Editing a nanobody against a phosphopantetheine-binding protein

The target is a phosphopantetheine-binding protein from Methylotenera, possibly a single domain of it.

Target sequence: MTINEKKIPSVEEVSNALAKMIADKMEIDITTVLPESNLQELGLDSLDTFDIIFSAEDYFKIKVPNDQVKITTLQDVAVLVHQLILSQKS

Starting nanobody, numbered sequentially along the chain: QVKLEESGGGLVQAGGSLRLSCAASGRSLRNSDVGWFRQTPGKERELVAAIRAEDGRTHYADSVKGRFTISRDNAKSTVYLQMNSLKPEDTAVYYCAAHDHDTGELYWGPGTQVTVSS

Predicted complex (target, then binder):
Amino acid sequence: MTINEKKIPSVEEVSNALAKMIADKMEIDITTVLPESNLQELGLDSLDTFDIIFSAEDYFKIKVPNDQVKITTLQDVAVLVHQLILSQKS
Amino acid sequence: QVKLEESGGGLVQAGGSLRLSCAASGRSLRNSDVGWFRQTPGKERELVAAIRAEDGRTHYADSVKGRFTISRDNAKSTVYLQMNSLKPEDTAVYYCAAHDHDTGELYWGPGTQVTVSS
Repeated sequence: MTINEKKIPSVEEVSNALAKMIADKMEIDITTVLPESNLQELGLDSLDTFDIIFSAEDYFKIKVPNDQVKITTLQDVAVLVHQLILSQKS
Repeated sequence: QVKLEESGGGLVQAGGSLRLSCAASGRSLRNSDVGWFRQTPGKERELVAAIRAEDGRTHYADSVKGRFTISRDNAKSTVYLQMNSLKPEDTAVYYCAAHDHDTGELYWGPGTQVTVSS
């Protein structure tokens, strides 16, 4: 029986991966990085936010299109990334 | 809606210079942080240079410090990347990206190719 290498993570699994990326970058406890957390209030500036999005591109092997996106919380990034995984890997 | 478009890319010999432009239309870049990123095939996009809104603070990747300069002209809603002393390893597609603090929106342009020949 072959495990399908195209396993699609849930939005929660995506959020957890992004939370780890953020916690590592900001050197804070991952338990303080919640889906509803405001990224600016966690201390991320605009460049940090771009870095997280582009790290997600590499980690999940997706391409974030050059459309305008509104990003305020961790959940905003997680939903965006999850939708891209679904559309680009299905 | 804000539109970003990069220009000024092309083919240049090693040691040469190029000036990239990132033009915004529809809204001022006054309240936007702007960054230049580059990507080679098979790699993630990497930050090259950035300029903050209002205070104009700049940041550069170690690989380009002393060679590249980012600047902003808010009257023209344009950000520039002056690239000097170019090397073959600078060959990439260059993207400008913006985070508009008024709207919370992030966006980037379609990219411009820079090719540095030896």

All structures and binding changes here come from a model's predictions for each variant, not from measurements.

1. Are A50W and A97Y together likely to strengthen binding? No, they are probably neutral, so the starting nanobody remains the parent, the best design so far and the base for each new round. In the binder's CDR2, A50 touches target L47, while the larger W50 also reaches D45 and hydrogen bonds to S46. In CDR3, Y97 rests on target F50 as the alanine does. Binder F37 and H99 lose contact with F50, however, which may offset the additions.

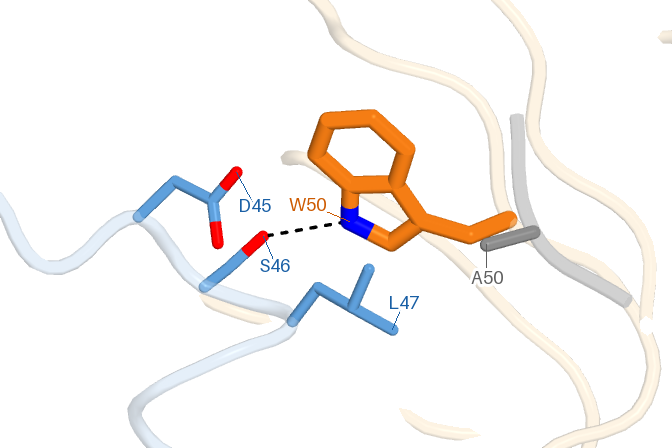
A50W beside target D45, S46 and L47, with the old side chain in gray, the new one in orange and target residues in blue. Here and below, any dashes link polar atoms that lie close in one sampled model; the description keeps to bonds found in a majority of the models.

2. Do A97I and G104T impair binding? No, predicted binding is left intact, and the parent stays. Binder I97 keeps the contact with target F50. Further along CDR3, G104 only grazes a target loop, whereas T104 forms a hydrogen bond to I71 in that loop, backbone to backbone. Binder W108 meanwhile comes away from F50, so contacts seem to be traded for no net benefit.

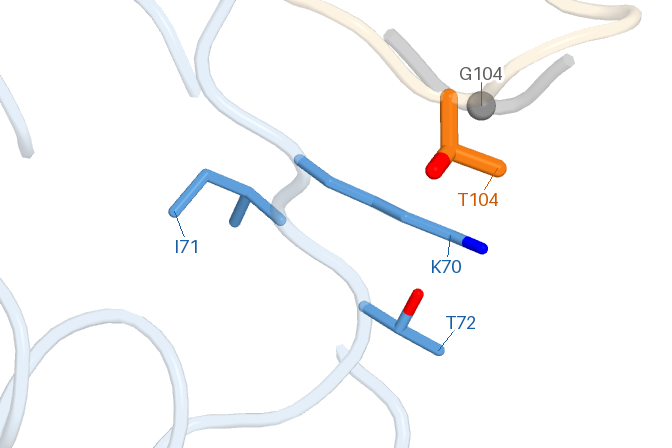
G104T with target K70, I71 and T72.

3. Would you expect Y107R to improve, impair or maintain binding? It likely maintains it, and the edit is not kept. The CDR3 tyrosine lies against target Q68, while the arginine only brushes Q68 and F50. Binder E105 picks up a contact with Q68, perhaps making up for the missing ring.

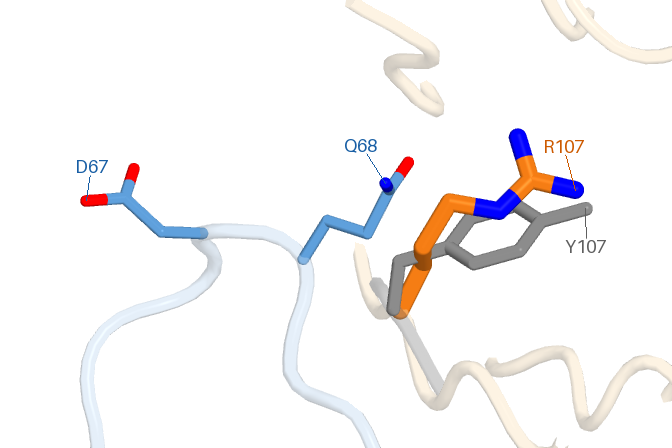
Y107R near target D67 and Q68.

4. Is the pair R52E and Y107K harmful or helpful? Neither, by prediction, so the parent is unchanged. In CDR2, R52 forms a salt bridge with target D45, but E52, which shares the aspartate's charge, finds no stable partner. Binder K107 extends the tyrosine's Q68 contact to target N66 and D67 and hydrogen bonds to the N66 backbone. Either the salt bridge matters little or the new contacts compensate.

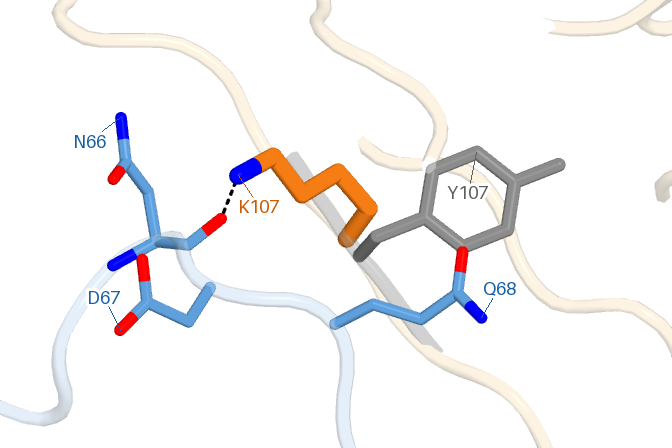
Y107K alongside target N66, D67 and Q68.

5. A quick check on L106Y: gain, loss or wash? A predicted gain, and this design becomes the parent. The CDR3 leucine sits against target T49, F50 and I71, with its backbone hydrogen bonded to that of V69. Tyrosine keeps all of this and also reaches target S46, although binder H99 slips off F50. The larger ring plausibly fills the space between the target's helix and loop more completely.

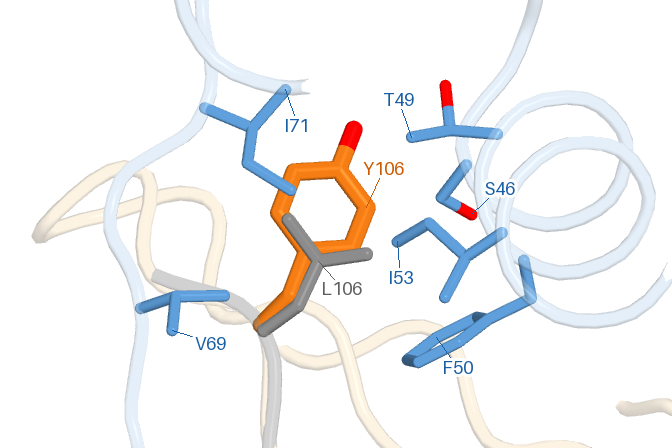
L106Y among target S46, T49, F50, I53, V69 and I71.

6. Are T103L and Y107W likely to strengthen binding? No, the pair is probably neutral and is left behind. Binder T103 hardly meets target K70, while L103 hydrogen bonds to it through the backbone, which makes no direct use of the leucine side chain. Binder W107 leans on target Q68 just as tyrosine does, so the bigger ring finds no new partner.

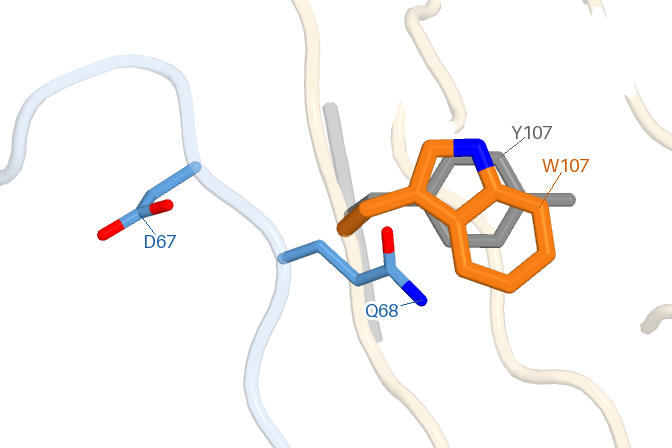
Y107W next to target D67 and Q68.

7. Do R52Y and Y106F impair binding? No, modelled binding holds steady, and the parent stays. Binder Y52 replaces the salt bridge to target D45 with a hydrogen bond, and its ring lies against D45 and L47. Binder F106 lacks the tyrosine hydroxyl but keeps the same contacts. Both edits could be neutral, or one could be masking the other.

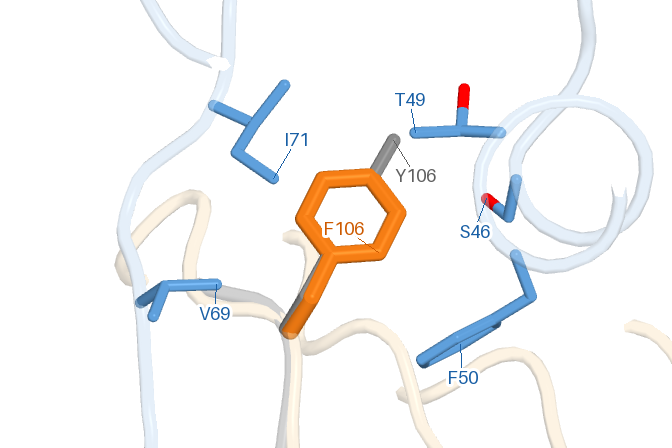
Y106F with target S46, T49, F50, V69 and I71.

8. Will A98Y and Y107P improve, impair or maintain binding? They likely impair it severely, and both are dropped. In the parent's CDR3, A98 skims target F50 and Y107 contacts Q68, but the variant cannot be placed on the target with any confidence. Tyrosine may be too bulky at 98, or proline may distort the backbone beside Y106 and W108. With no reliable structure, neither explanation can be checked.

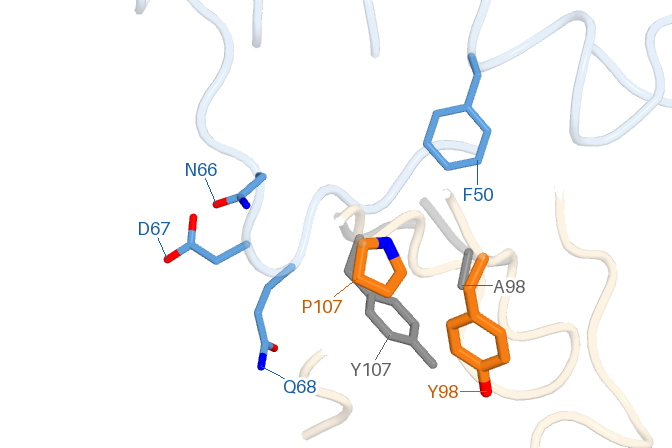
Y107P and A98Y with target F50, N66, D67 and Q68.

9. Is D33N harmful or helpful? Very harmful, according to the prediction, so D33 stays. This CDR1 aspartate sits against target S46 and hydrogen bonds to it, whereas the asparagine variant yields no trustworthy binding arrangement. The two side chains are nearly the same size, which suggests that the carboxylate itself matters. Its charge may suit the serine hydroxyl, and it may also help to organize the binder's loops.

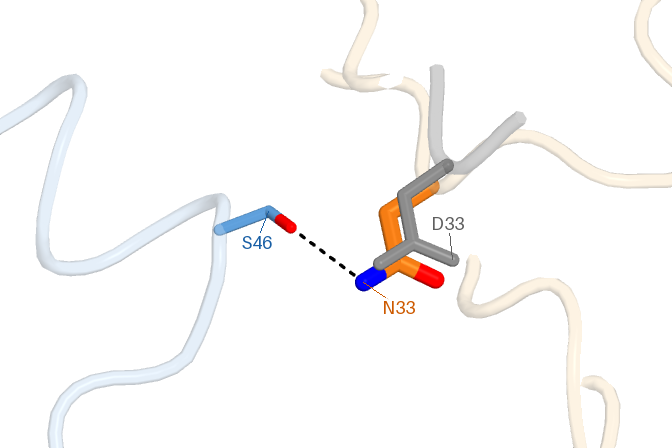
D33N near target S46.

10. What about G104E with Y106H: gain, loss or wash? A large predicted loss, and the parent stands. Binder E104 touches target K70, where glycine is barely in reach, but forms no salt bridge. Binder H106 retains the contacts with target T49, F50, V69 and I71 but gives up S46, and binder W108 loses a hydrogen bond to the target's P65 backbone. A smaller, more polar ring may suit this largely hydrophobic spot poorly, though the glutamate could share the blame.

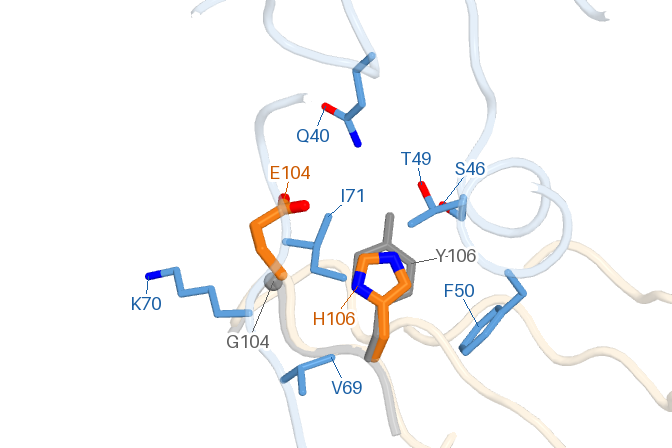
Y106H and G104E with target Q40, S46, T49, F50, V69, K70 and I71.

11. Is D33Q likely to strengthen binding? No, it probably weakens it greatly, and it is discarded. Glutamine still touches target S46 and extends to L47, but the aspartate's hydrogen bond disappears, as does the salt bridge from binder R52 to target D45. Together with round 9, this suggests that a neutral amide cannot stand in for the short acid.

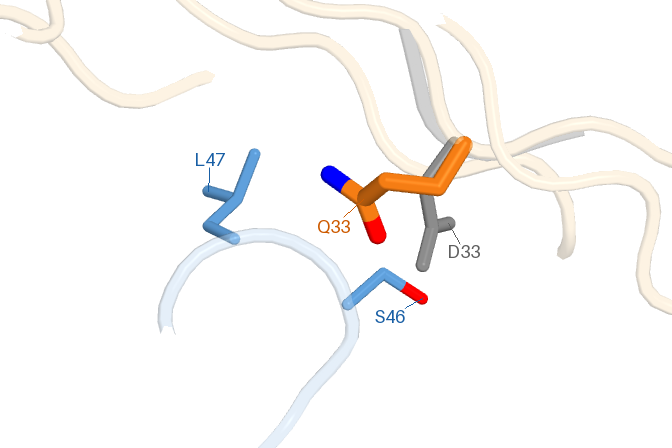
D33Q beside target S46 and L47.

12. Do R52Y and Y107R together impair binding? No, they improve predicted binding, and both pass into the new parent. Binder Y52 again trades the salt bridge for a hydrogen bond to target D45 and ring contacts with D45 and L47. Position 107 shifts from target Q68 to D67, an acidic neighbor that may suit arginine, although no salt bridge appears. Nearby, binder Y106 settles against target V69, while binder W108 gains target F54 and swaps its hydrogen bond to P65 for one between its own backbone and that of N66. Each edit has appeared in a neutral round, but in a different setting, so neither can take sole credit.

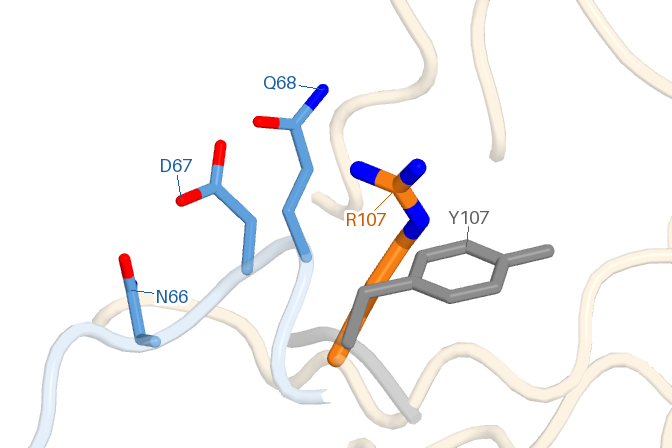
Y107R alongside target N66, D67 and Q68.

13. Should D33G and G104L improve, impair or maintain binding? They likely impair it badly, so neither is kept. Binder G33 has no side chain to offer target S46, and binder H99 loses its hydrogen bond to that serine too. Binder L104, like the glycine before it, scarcely reaches target K70. Rounds 9 and 11 make removal of the aspartate the likelier cause, though leucine may contribute.

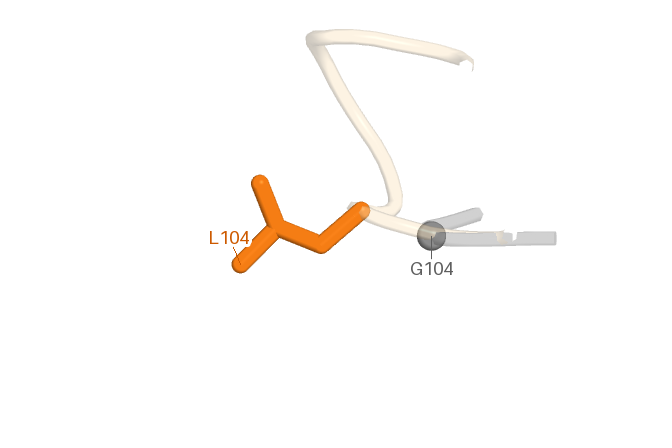
G104L, with no target residue close enough to be drawn.

14. Is Y106F alone harmful or helpful? Harmful, the model suggests, so the tyrosine stays. Binder F106 keeps its contacts with target S46, T49, F50 and I71 and its backbone bond to V69, but no longer nestles against V69. Other contacts gained in round 12 also go, including binder R107 with target D67 and binder W108 with target F54. The hydroxyl has no evident hydrogen bond to the target in the parent, so its role may be to help seat the ring. A similar cost could have hidden a benefit from R52Y in round 7.

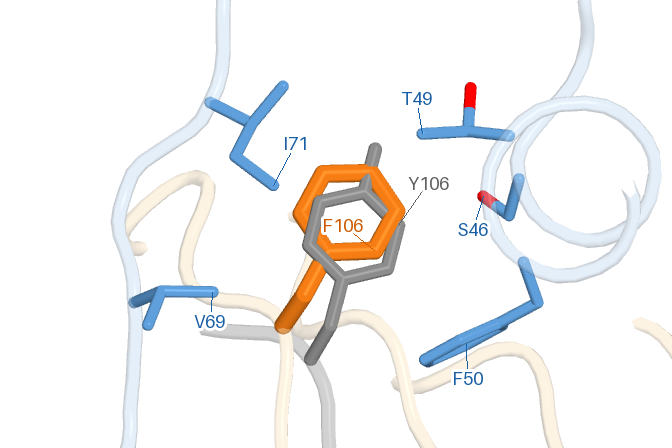
Y106F among target S46, T49, F50, V69 and I71.

15. Now G104N with E105D: gain, loss or wash? A large predicted gain, and the pair is carried forward as the new parent. Where binder G104 only skirts the target loop, N104 hydrogen bonds to T72. Binder D105 keeps the glutamate's salt bridge to target K70 and its Q68 contact with a shorter side chain. Binder T103 adds a backbone hydrogen bond to K70, and binder H99 returns to target F50, although Y106 leaves S46. Short polar side chains may hold CDR3 more snugly against the loop, but the two edits' shares cannot be separated.

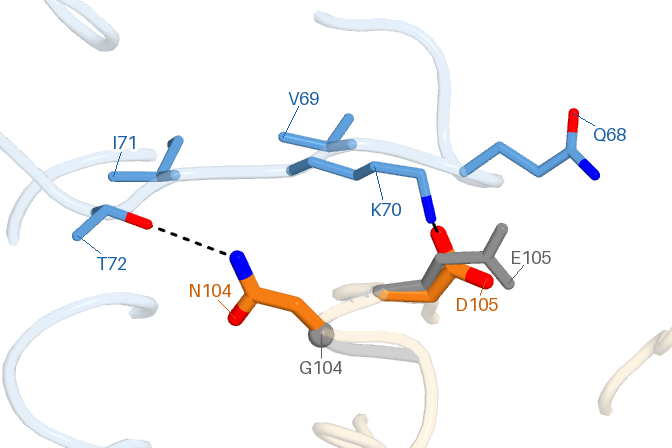
E105D and G104N along target Q68, V69, K70, I71 and T72.

16. Is R107N likely to strengthen binding? No, it probably weakens it, and the parent keeps R107. The arginine spans target D67 and Q68, while asparagine hydrogen bonds to Q68 but no longer reaches D67. Binder H99 loses target F50, Y106 loosens against target V69, and W108 loses the bond between its backbone and that of target N66. In this parent the long, positive side chain seems to help position its neighbors, and a new hydrogen bond does not make up for it.

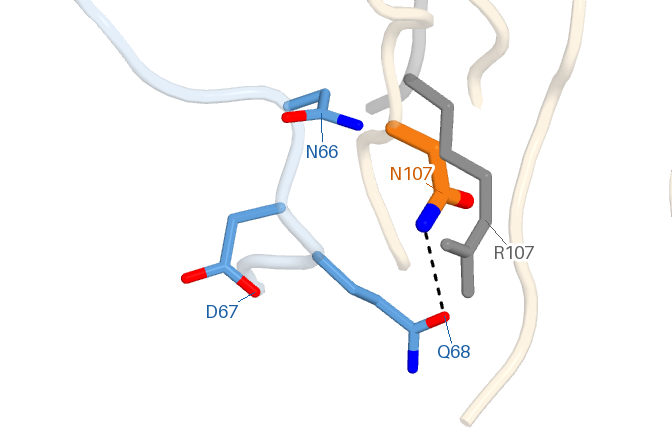
R107N near target N66, D67 and Q68.

17. Do N104T and R107Q impair binding? Yes, predicted binding falls sharply, and the parent is retained. Binder T104 loses the asparagine's hydrogen bond to target T72 and merely brushes the loop. Binder Q107 holds target Q68 but not D67, and binder H99, Y106 and W108 suffer the same losses as in round 16. The steeper drop hints that N104 matters, although glutamine and asparagine need not cost the same at 107.

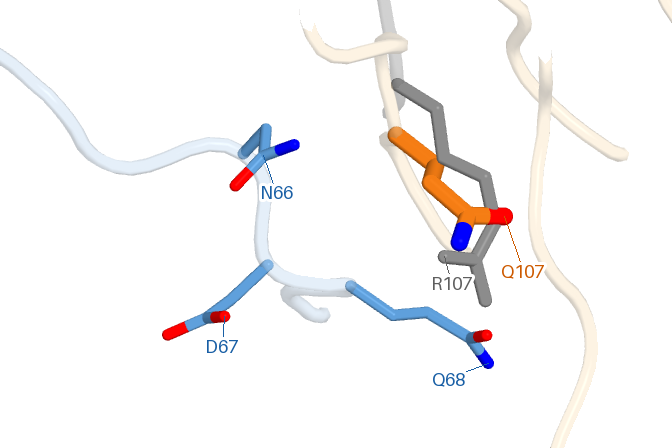
R107Q near target N66, D67 and Q68.

The best design overall comes from round 15 and carries R52Y, G104N, E105D, L106Y and Y107R. It is predicted to bind far better than the starting nanobody, with a confidently modelled interface.

Final sequence: QVKLEESGGGLVQAGGSLRLSCAASGRSLRNSDVGWFRQTPGKERELVAAIYAEDGRTHYADSVKGRFTISRDNAKSTVYLQMNSLKPEDTAVYYCAAHDHDTNDYRWGPGTQVTVSS

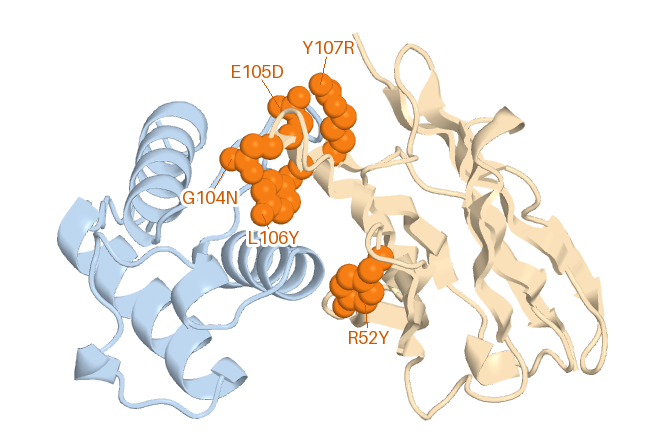
The final complex, with the target in pale blue, the binder in pale orange and side chains that differ from the start as orange spheres.

What does this target want from a binder? The predictions favor aromatic cover for its helical surface around F50 and F54. Binder Y106 bridges target T49 and F50 to V69 and I71, and does better there than leucine or phenylalanine. The unedited framework residues F37 and W108 also cover F50 and F54, while binder R45 pairs with target E57. At target S46, the predictions strongly favor aspartate at binder position 33, with binder H99 also hydrogen bonding to the serine. Next door, binder Y52 suits target D45 and L47.

Along the target loop from N66 to T72, the predictions favor backbone hydrogen bonds supported by polar side chains: binder N104 for T72, D105 for K70 and, in the later parents, R107 beside D67. They argue against replacing binder D33, exchanging R107 for a neutral amide, or combining A98Y with Y107P or G104E with Y106H. Extra bulk at binder positions 50, 97 and 103 brings no predicted benefit in the pairs tried, so a new contact is best judged alongside what its neighbors lose.